Biochemist: The target is an acetyltransferase from Nonlabens: MKRKDLEQQYKELGNQLPMQYPDLNFKNHCYWRIALDQAVGDQWNRHISSPAYKNLSDQQLEDVVSHLKSYQQDEKLLDQHNRDSLKWRGKL

The starting nanobody, numbered sequentially along its chain, is: DVQLVESGGGLVQPGGSLRLSCAASGRDPGLPVTGWFRQAPGKEREFVVAITTRGNTNDAVSLEGRFTISRDNAKNTVYLQINSLRPEDTAVYYCASARRFYYIGGKPPESADYWGQGTLVTVSS

Structural biologist: All structures and outcomes here are computational predictions, judged at the interface rather than measured.

Biochemist: The first round is Asn58Tyr, in the binder's CDR2. Asn58 rests against the target's helical Asn15, Gln16 and Met19. What happens?

Structural biologist: The mutant is predicted to bind more weakly. Tyrosine keeps those neighbors and hydrogen-bonds to target Glu12 and Gln16, while binder Phe101 gains a backbone bond to target Gln20. These contacts don't explain the loss. The starting design remains the incumbent.

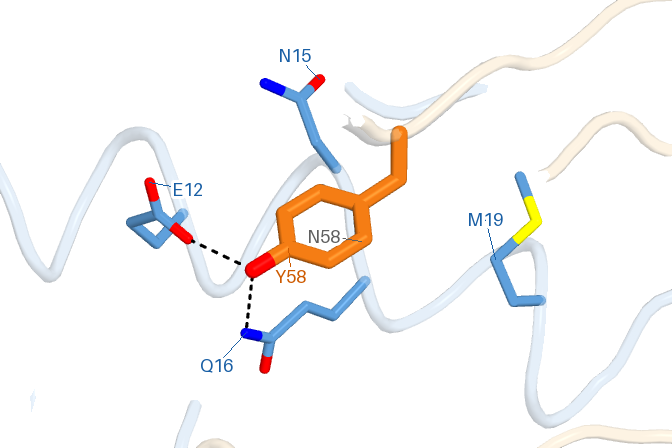
Asn58Tyr beside target Glu12, Asn15, Gln16 and Met19, with the old side chain gray, the new one orange and target residues blue. Throughout, dashed lines are the polar contacts of just the one model drawn; the discussion ignores those that don't recur across predictions.

Biochemist: What about Thr52Val/Tyr103Glu/Gly105Ala? Thr52 in CDR2 touches target Met19; in CDR3, Tyr103 lies against target Gln16 and Met19, and Gly105 grazes Gln73.

Structural biologist: The calculation strongly disfavors it and finds no reliable docking arrangement. A charge beside the oily methionine could be costly, but the mutations can't be separated.

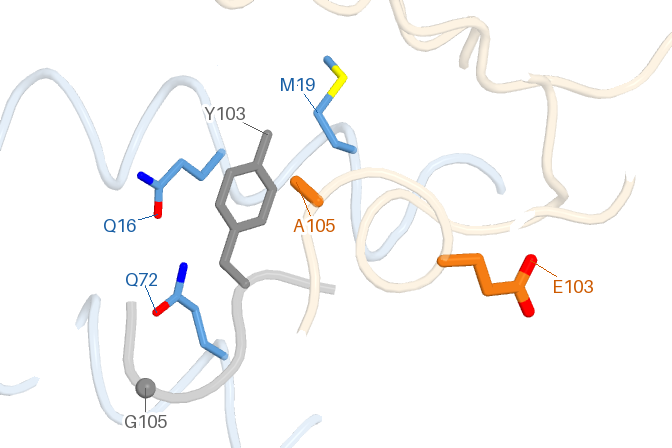
Tyr103Glu and Gly105Ala overlaid on the incumbent's pose, with target Gln16, Met19 and Gln72.

Biochemist: And Thr52Val/Thr57Tyr/Gly106Asn? Besides Thr52's contact with target Met19, Thr57 brushes the target's Asn15 and Met19, and Gly106 its Gln16 and Gln72.

Structural biologist: This is predicted to diminish binding sharply. Val52 still meets Met19 and Tyr57 reaches target Lys27, but the nanobody shifts. Its Asn56 leaves target Pro18, and its Asn58 leaves Asn15 and Gln16. New contacts from framework Val61 apparently don't compensate.

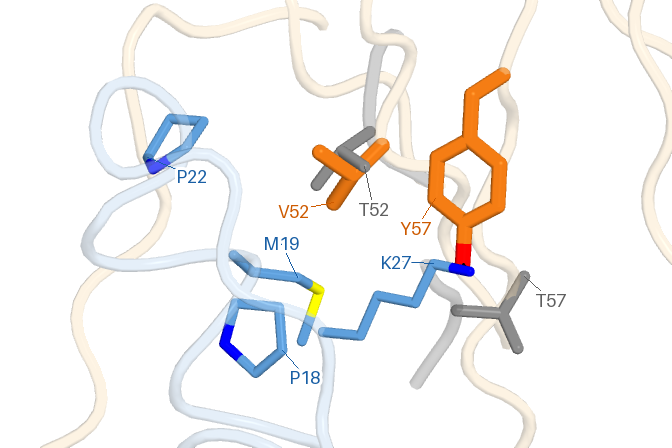
Thr52Val and Thr57Tyr with target Pro18, Met19, Pro22 and Lys27.

Biochemist: Next is Thr52Phe/Arg54Asp/Phe101His. Thr52 meets target Met19, Arg54 leans on target Asn25, and Phe101 bonds to Met19 backbone to backbone.

Structural biologist: Predicted binding is much weaker, with no trustworthy placement. A large ring at 52 may crowd the methionine, though either other mutation could be responsible.

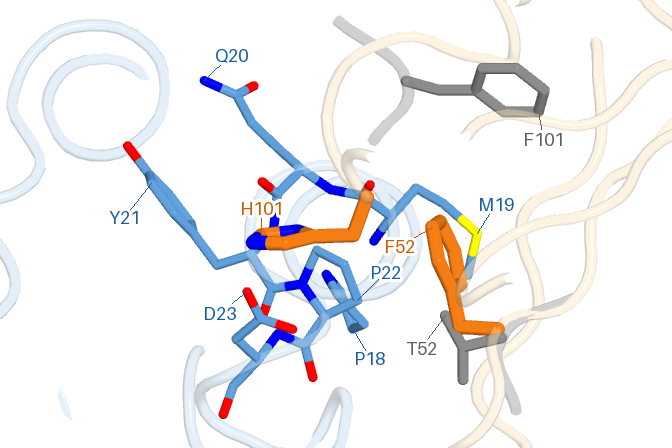
Phe101His and Thr52Phe superimposed on the incumbent's pose, with target Pro18 through Asp23.

Biochemist: How does Asn58Gln/Arg99Ile/Tyr103Leu fare? Asn58 and Tyr103 share the target's Gln16 and Met19, and Arg99 skims its Pro22.

Structural biologist: It is heavily disfavored, and the complex is too uncertain to read contacts from. Altering both residues around Gln16 and Met19 might undermine that patch.

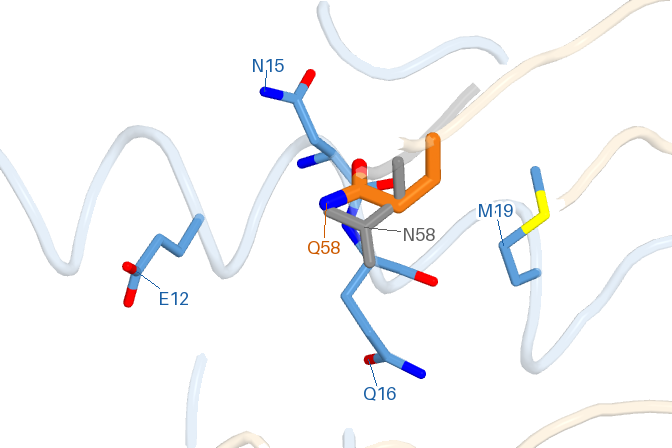
Asn58Gln with target Glu12, Asn15, Gln16 and Met19.

Biochemist: What does Arg54Asn do alone? That CDR2 arginine lies against Asn25 in a target loop.

Structural biologist: It is predicted to boost binding and becomes the incumbent. Asn54 hydrogen-bonds to target Asn25 and makes a backbone-mediated bond with Lys27, while binder Asn56 gains one to the backbone of target Asn28. A short amide, able to donate and accept hydrogen bonds, probably fits this polar loop better than a long cation near a lysine.

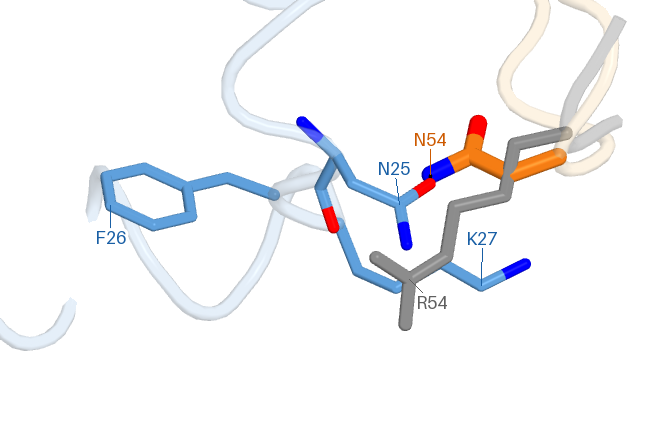
Arg54Asn with target Asn25, Phe26 and Lys27.

Biochemist: From there, Asn54Leu/Arg100Lys/Tyr102Arg? Asn54 has those loop bonds. In this incumbent, Arg100 touches target Gln20 and Pro22, bonds to Gln20's backbone and forms a salt bridge with Asp23. Tyr102 also contacts Gln20.

Structural biologist: The calculation disfavors it. Leu54 touches Asn25 without bonding, Lys100 loses the hydrogen bond and salt bridge, and Arg102 hardly reaches Gln20. Those losses plausibly outweigh a new backbone bond from binder Tyr103 to Gln20.

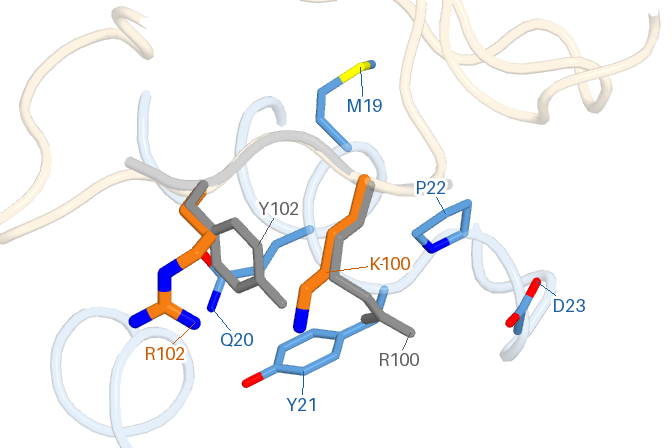
Arg100Lys and Tyr102Arg with target Met19 through Asp23.

Biochemist: Consider Pro32Trp/Ala50Leu/Gly55Gln. Pro32 in CDR1 sits against target Pro22. In CDR2, Ala50 only grazes target Met19 and Gly55 has no stable partner.

Structural biologist: Binding is predicted to fall steeply, and no convincing complex emerges. Every replacement adds bulk, so crowding or distorted loops are possible causes.

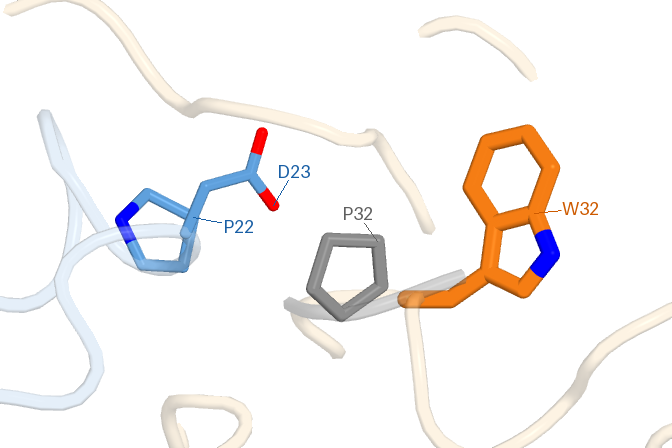
Pro32Trp overlaid on the incumbent's pose, with target Pro22 and Asp23.

Biochemist: What about Tyr103Phe, where the ring lies against target Gln16 and Met19?

Structural biologist: Predicted binding is essentially unchanged, so the incumbent stays. Phenylalanine keeps both contacts, suggesting the hydroxyl is dispensable. Binder Asn58 slips off Gln16, and Arg100 off target Pro22, at no evident cost.

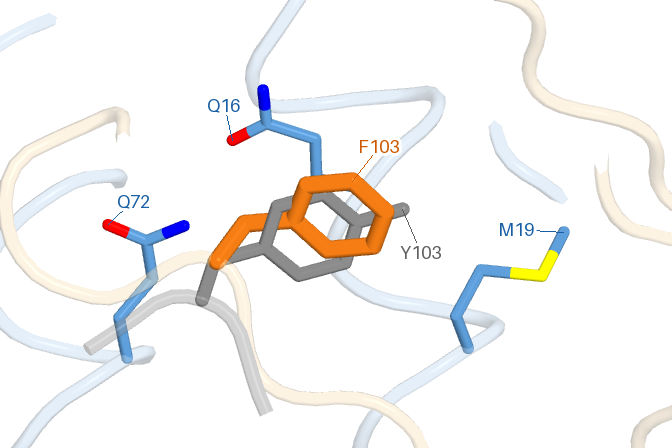
Tyr103Phe with target Gln16, Met19 and Gln72.

Biochemist: And Phe101Ile? That CDR3 residue holds target Met19 through a main-chain hydrogen bond.

Structural biologist: It is predicted to bind more weakly. The bond survives and isoleucine adds contact with Met19, but binder Asn58 loses target Gln16. That also happens harmlessly with Tyr103Phe, so the contacts give no clear explanation. Perhaps the ring supports the loop's shape.

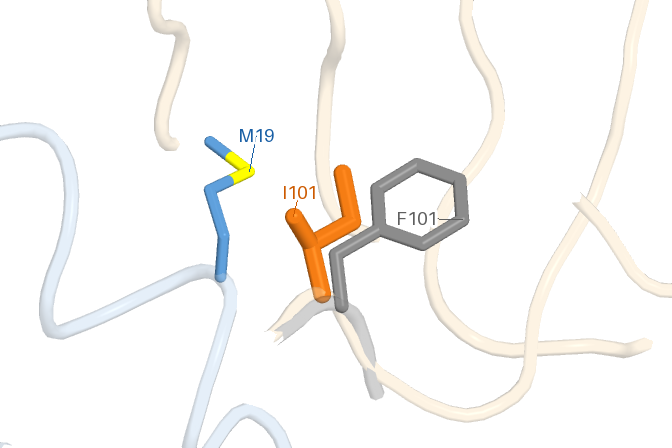
Phe101Ile with target Met19.

Biochemist: Now Pro32Ser/Thr52Ser/Tyr103Phe. The original residues touch the target at Pro22, at Met19, and at Gln16 and Met19, respectively.

Structural biologist: The calculation strongly disfavors this set. Each replacement keeps its partners, but binder Val33 loses Pro22. Since Tyr103Phe alone is neutral, suspicion falls on the serines, which offer less nonpolar surface.

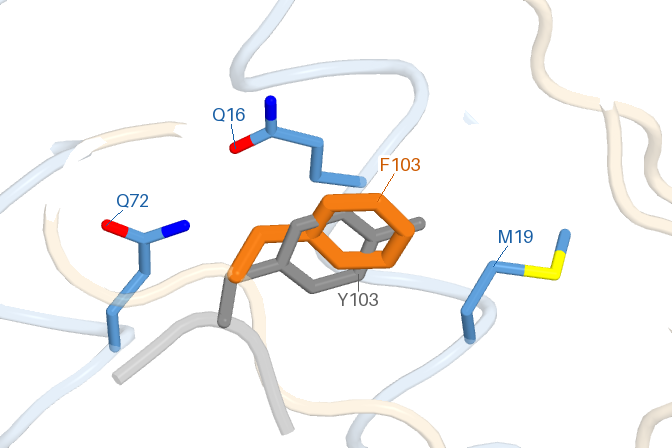
Tyr103Phe with target Gln16, Met19 and Gln72.

Biochemist: What of Arg99Lys? In the incumbent, this CDR3 arginine forms a salt bridge with target Asp23.

Structural biologist: The prediction is about level, and the incumbent stands. Lysine loses the bridge and merely brushes target Pro22. The ion pair seems to contribute little, as is common when water competes for the charges.

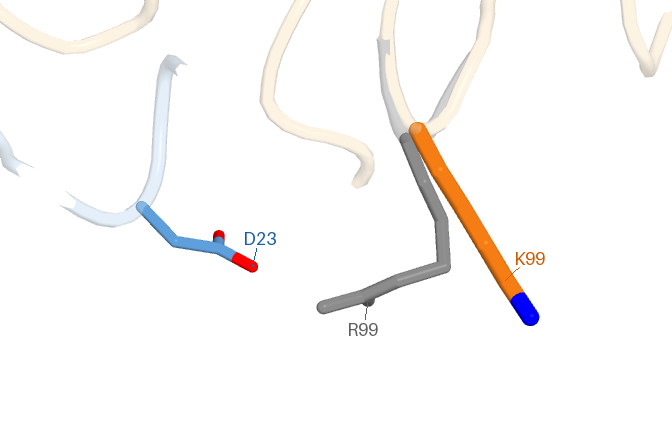
Arg99Lys with target Asp23.

Biochemist: Then Thr52Lys/Tyr102Gln/Tyr103Phe? Thr52 and Tyr103 flank target Met19, and Tyr102 meets target Gln20.

Structural biologist: It is predicted to bind far more weakly. The nanobody moves: Lys52 reaches target Pro22 and bonds to Asn25, Phe103 loses Met19, and binder Asn54 gives up its loop bonds. Gln102 stays on Gln20. The long lysine may displace CDR2, though it isn't tested alone.

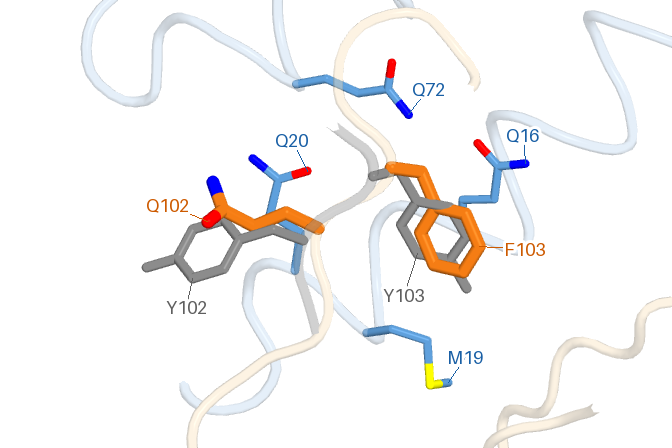
Tyr103Phe and Tyr102Gln with target Gln16, Met19, Gln20 and Gln72.

Biochemist: How about Asn54Phe/Asn56Tyr/Phe101Tyr? Asn54 bonds to target Asn25 and Lys27. Asn56 touches target Pro18 and Lys27 and bonds to the backbone of Phe26 and Asn28. Phe101 holds Met19's backbone.

Structural biologist: That is predicted to diminish binding greatly, leaving no dependable pose. Aromatic rings may be too bulky where compact amides meet the target loop.

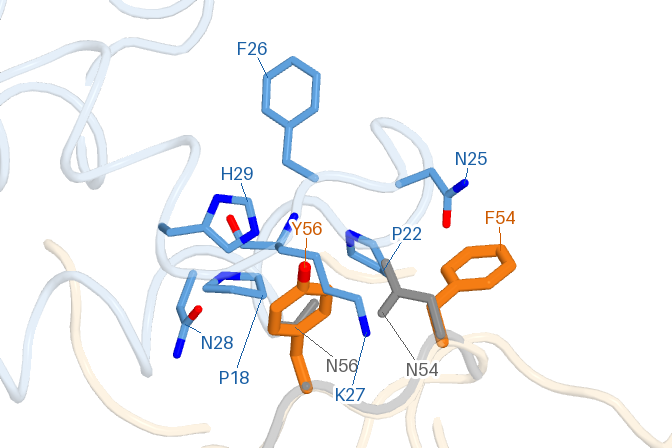
Asn56Tyr and Asn54Phe superimposed on the incumbent's pose, with target Pro18, Pro22 and Asn25 through His29.

Biochemist: Next comes Asn58Tyr/Tyr103Phe/Ile104Val. Asn58 contacts target Asn15, Gln16 and Met19, Tyr103 the latter two, and Ile104 nothing consistently.

Structural biologist: This is predicted to bind more tightly and takes over as incumbent. Tyr58 hydrogen-bonds to target Glu12 and Gln16, Phe103 keeps its partners, and Val104 stays clear of the target. Tyr58 makes those same bonds in the disfavored first round, so they can't be the whole explanation. Its value may depend on Asn54 or the accompanying CDR3 mutations.

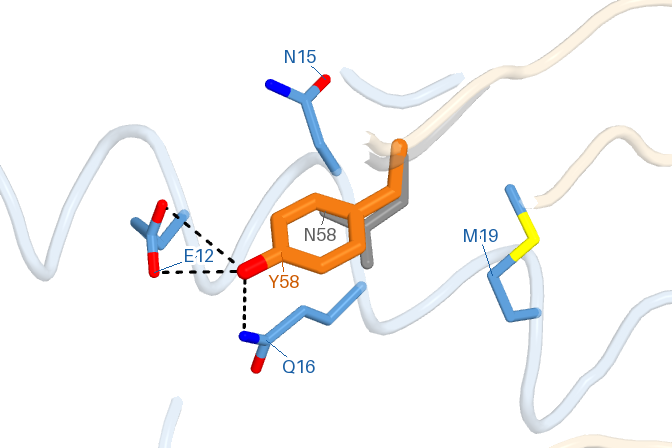
Asn58Tyr with target Glu12, Asn15, Gln16 and Met19.

Biochemist: On that background, Val33Ile/Asn56Asp/Tyr102Asn? Val33 touches target Pro22, Asn56 holds Pro18 and the Phe26 to Asn28 stretch, and Tyr102 meets Gln20.

Structural biologist: It is disfavored. Asp56 trades its backbone bonds for a salt bridge with target Lys27, Ile33 adds Met19, and Asn102 keeps Gln20. The pose shifts, costing binder Thr52 its Met19 contact and Tyr58 its Glu12 bond. The new contacts apparently don't repay that rearrangement.

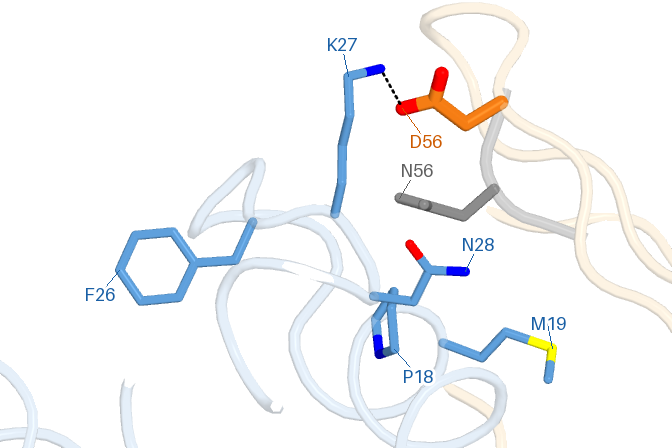
Asn56Asp with target Pro18, Met19, Phe26, Lys27 and Asn28.

Biochemist: And Pro32Ser/Thr34Ser/Thr52Ser? Pro32 meets target Pro22, Thr34 has no lasting contact, and Thr52 meets target Met19.

Structural biologist: Predicted binding weakens. Ser32 and Ser52 keep their partners, and binder Phe103 even gains a backbone bond to target Gln20. The contacts leave the loss unexplained, but both sets containing these two serines are disfavored, hinting that nonpolar surface or loop rigidity matters.

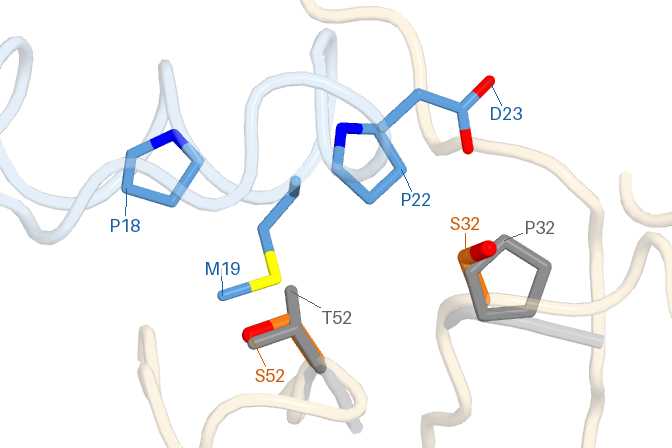
Thr52Ser and Pro32Ser with target Pro18, Met19, Pro22 and Asp23.

Biochemist: What about Asn56Ser/Tyr102Val/Pro109Leu? Asn56 touches target Pro18 and Lys27 and bonds to the loop backbone, Tyr102 lies on target Gln20, and Pro109 in CDR3 has no regular partner.

Structural biologist: The calculation favors it, making it the incumbent. Ser56 retains only Pro18, Val102 keeps Gln20, and Leu109 stays off the target. Binder Tyr58 gains Met19 and Phe103 makes a backbone bond to target Gln72, while binder Asn54 and Arg100 lose their bonds to Lys27 and Gln20. Smaller side chains may let the loops settle better, but no mutation can be credited individually.

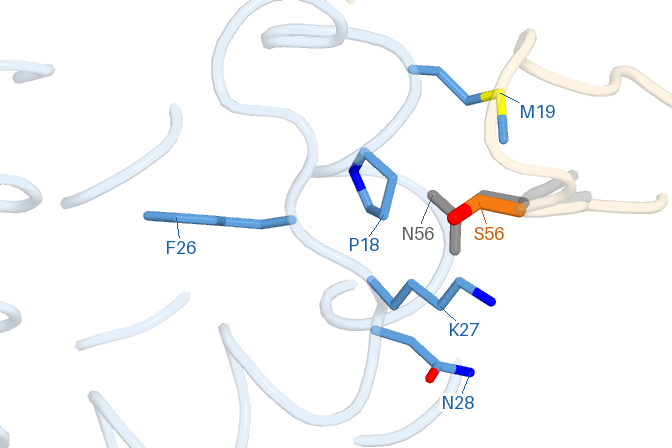
Asn56Ser with target Pro18, Met19, Phe26, Lys27 and Asn28.

Biochemist: Which design is best overall?

Structural biologist: That one, carrying Arg54Asn/Asn56Ser/Asn58Tyr/Tyr102Val/Tyr103Phe/Ile104Val/Pro109Leu. It is predicted to bind far more tightly than the start, with a confidently modelled interface: DVQLVESGGGLVQPGGSLRLSCAASGRDPGLPVTGWFRQAPGKEREFVVAITTNGSTYDAVSLEGRFTISRDNAKNTVYLQINSLRPEDTAVYYCASARRFVFVGGKPLESADYWGQGTLVTVSS

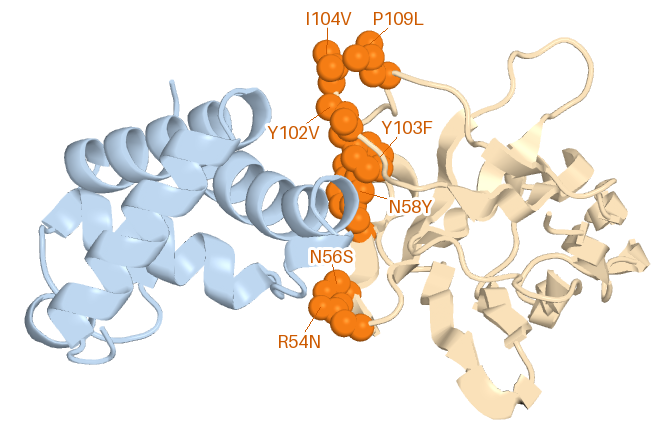
The whole final complex, with the target pale blue, the binder pale orange and side chains differing from the start as orange spheres.

Biochemist: So what does this target want from a binder?

Structural biologist: The predictions favor enclosing the target's helical Met19 with binder Thr52, Tyr58 and an aromatic ring at 103, while Phe101 bonds to the backbone of Met19 and Gln20. Binder Pro32 and Val33 supply nonpolar surface for target Pro22, and Arg100 and Val102 cover Gln20. Toward the target loop, they favor compact polar residues: Asn54 bonding to Asn25, the only isolated gain, and Ser56 beside Pro18. Tyr58 reaches target Glu12 and Gln16, but is favored only in combination.

They disfavor isoleucine at binder 101, and sets that replace Thr52 or Pro32, put bulky hydrophobic groups at 54 or 56, or remove the ring at 103, although those sets leave individual blame uncertain. An extra hydrogen bond or salt bridge is no guarantee of tighter predicted binding, especially when the pose shifts.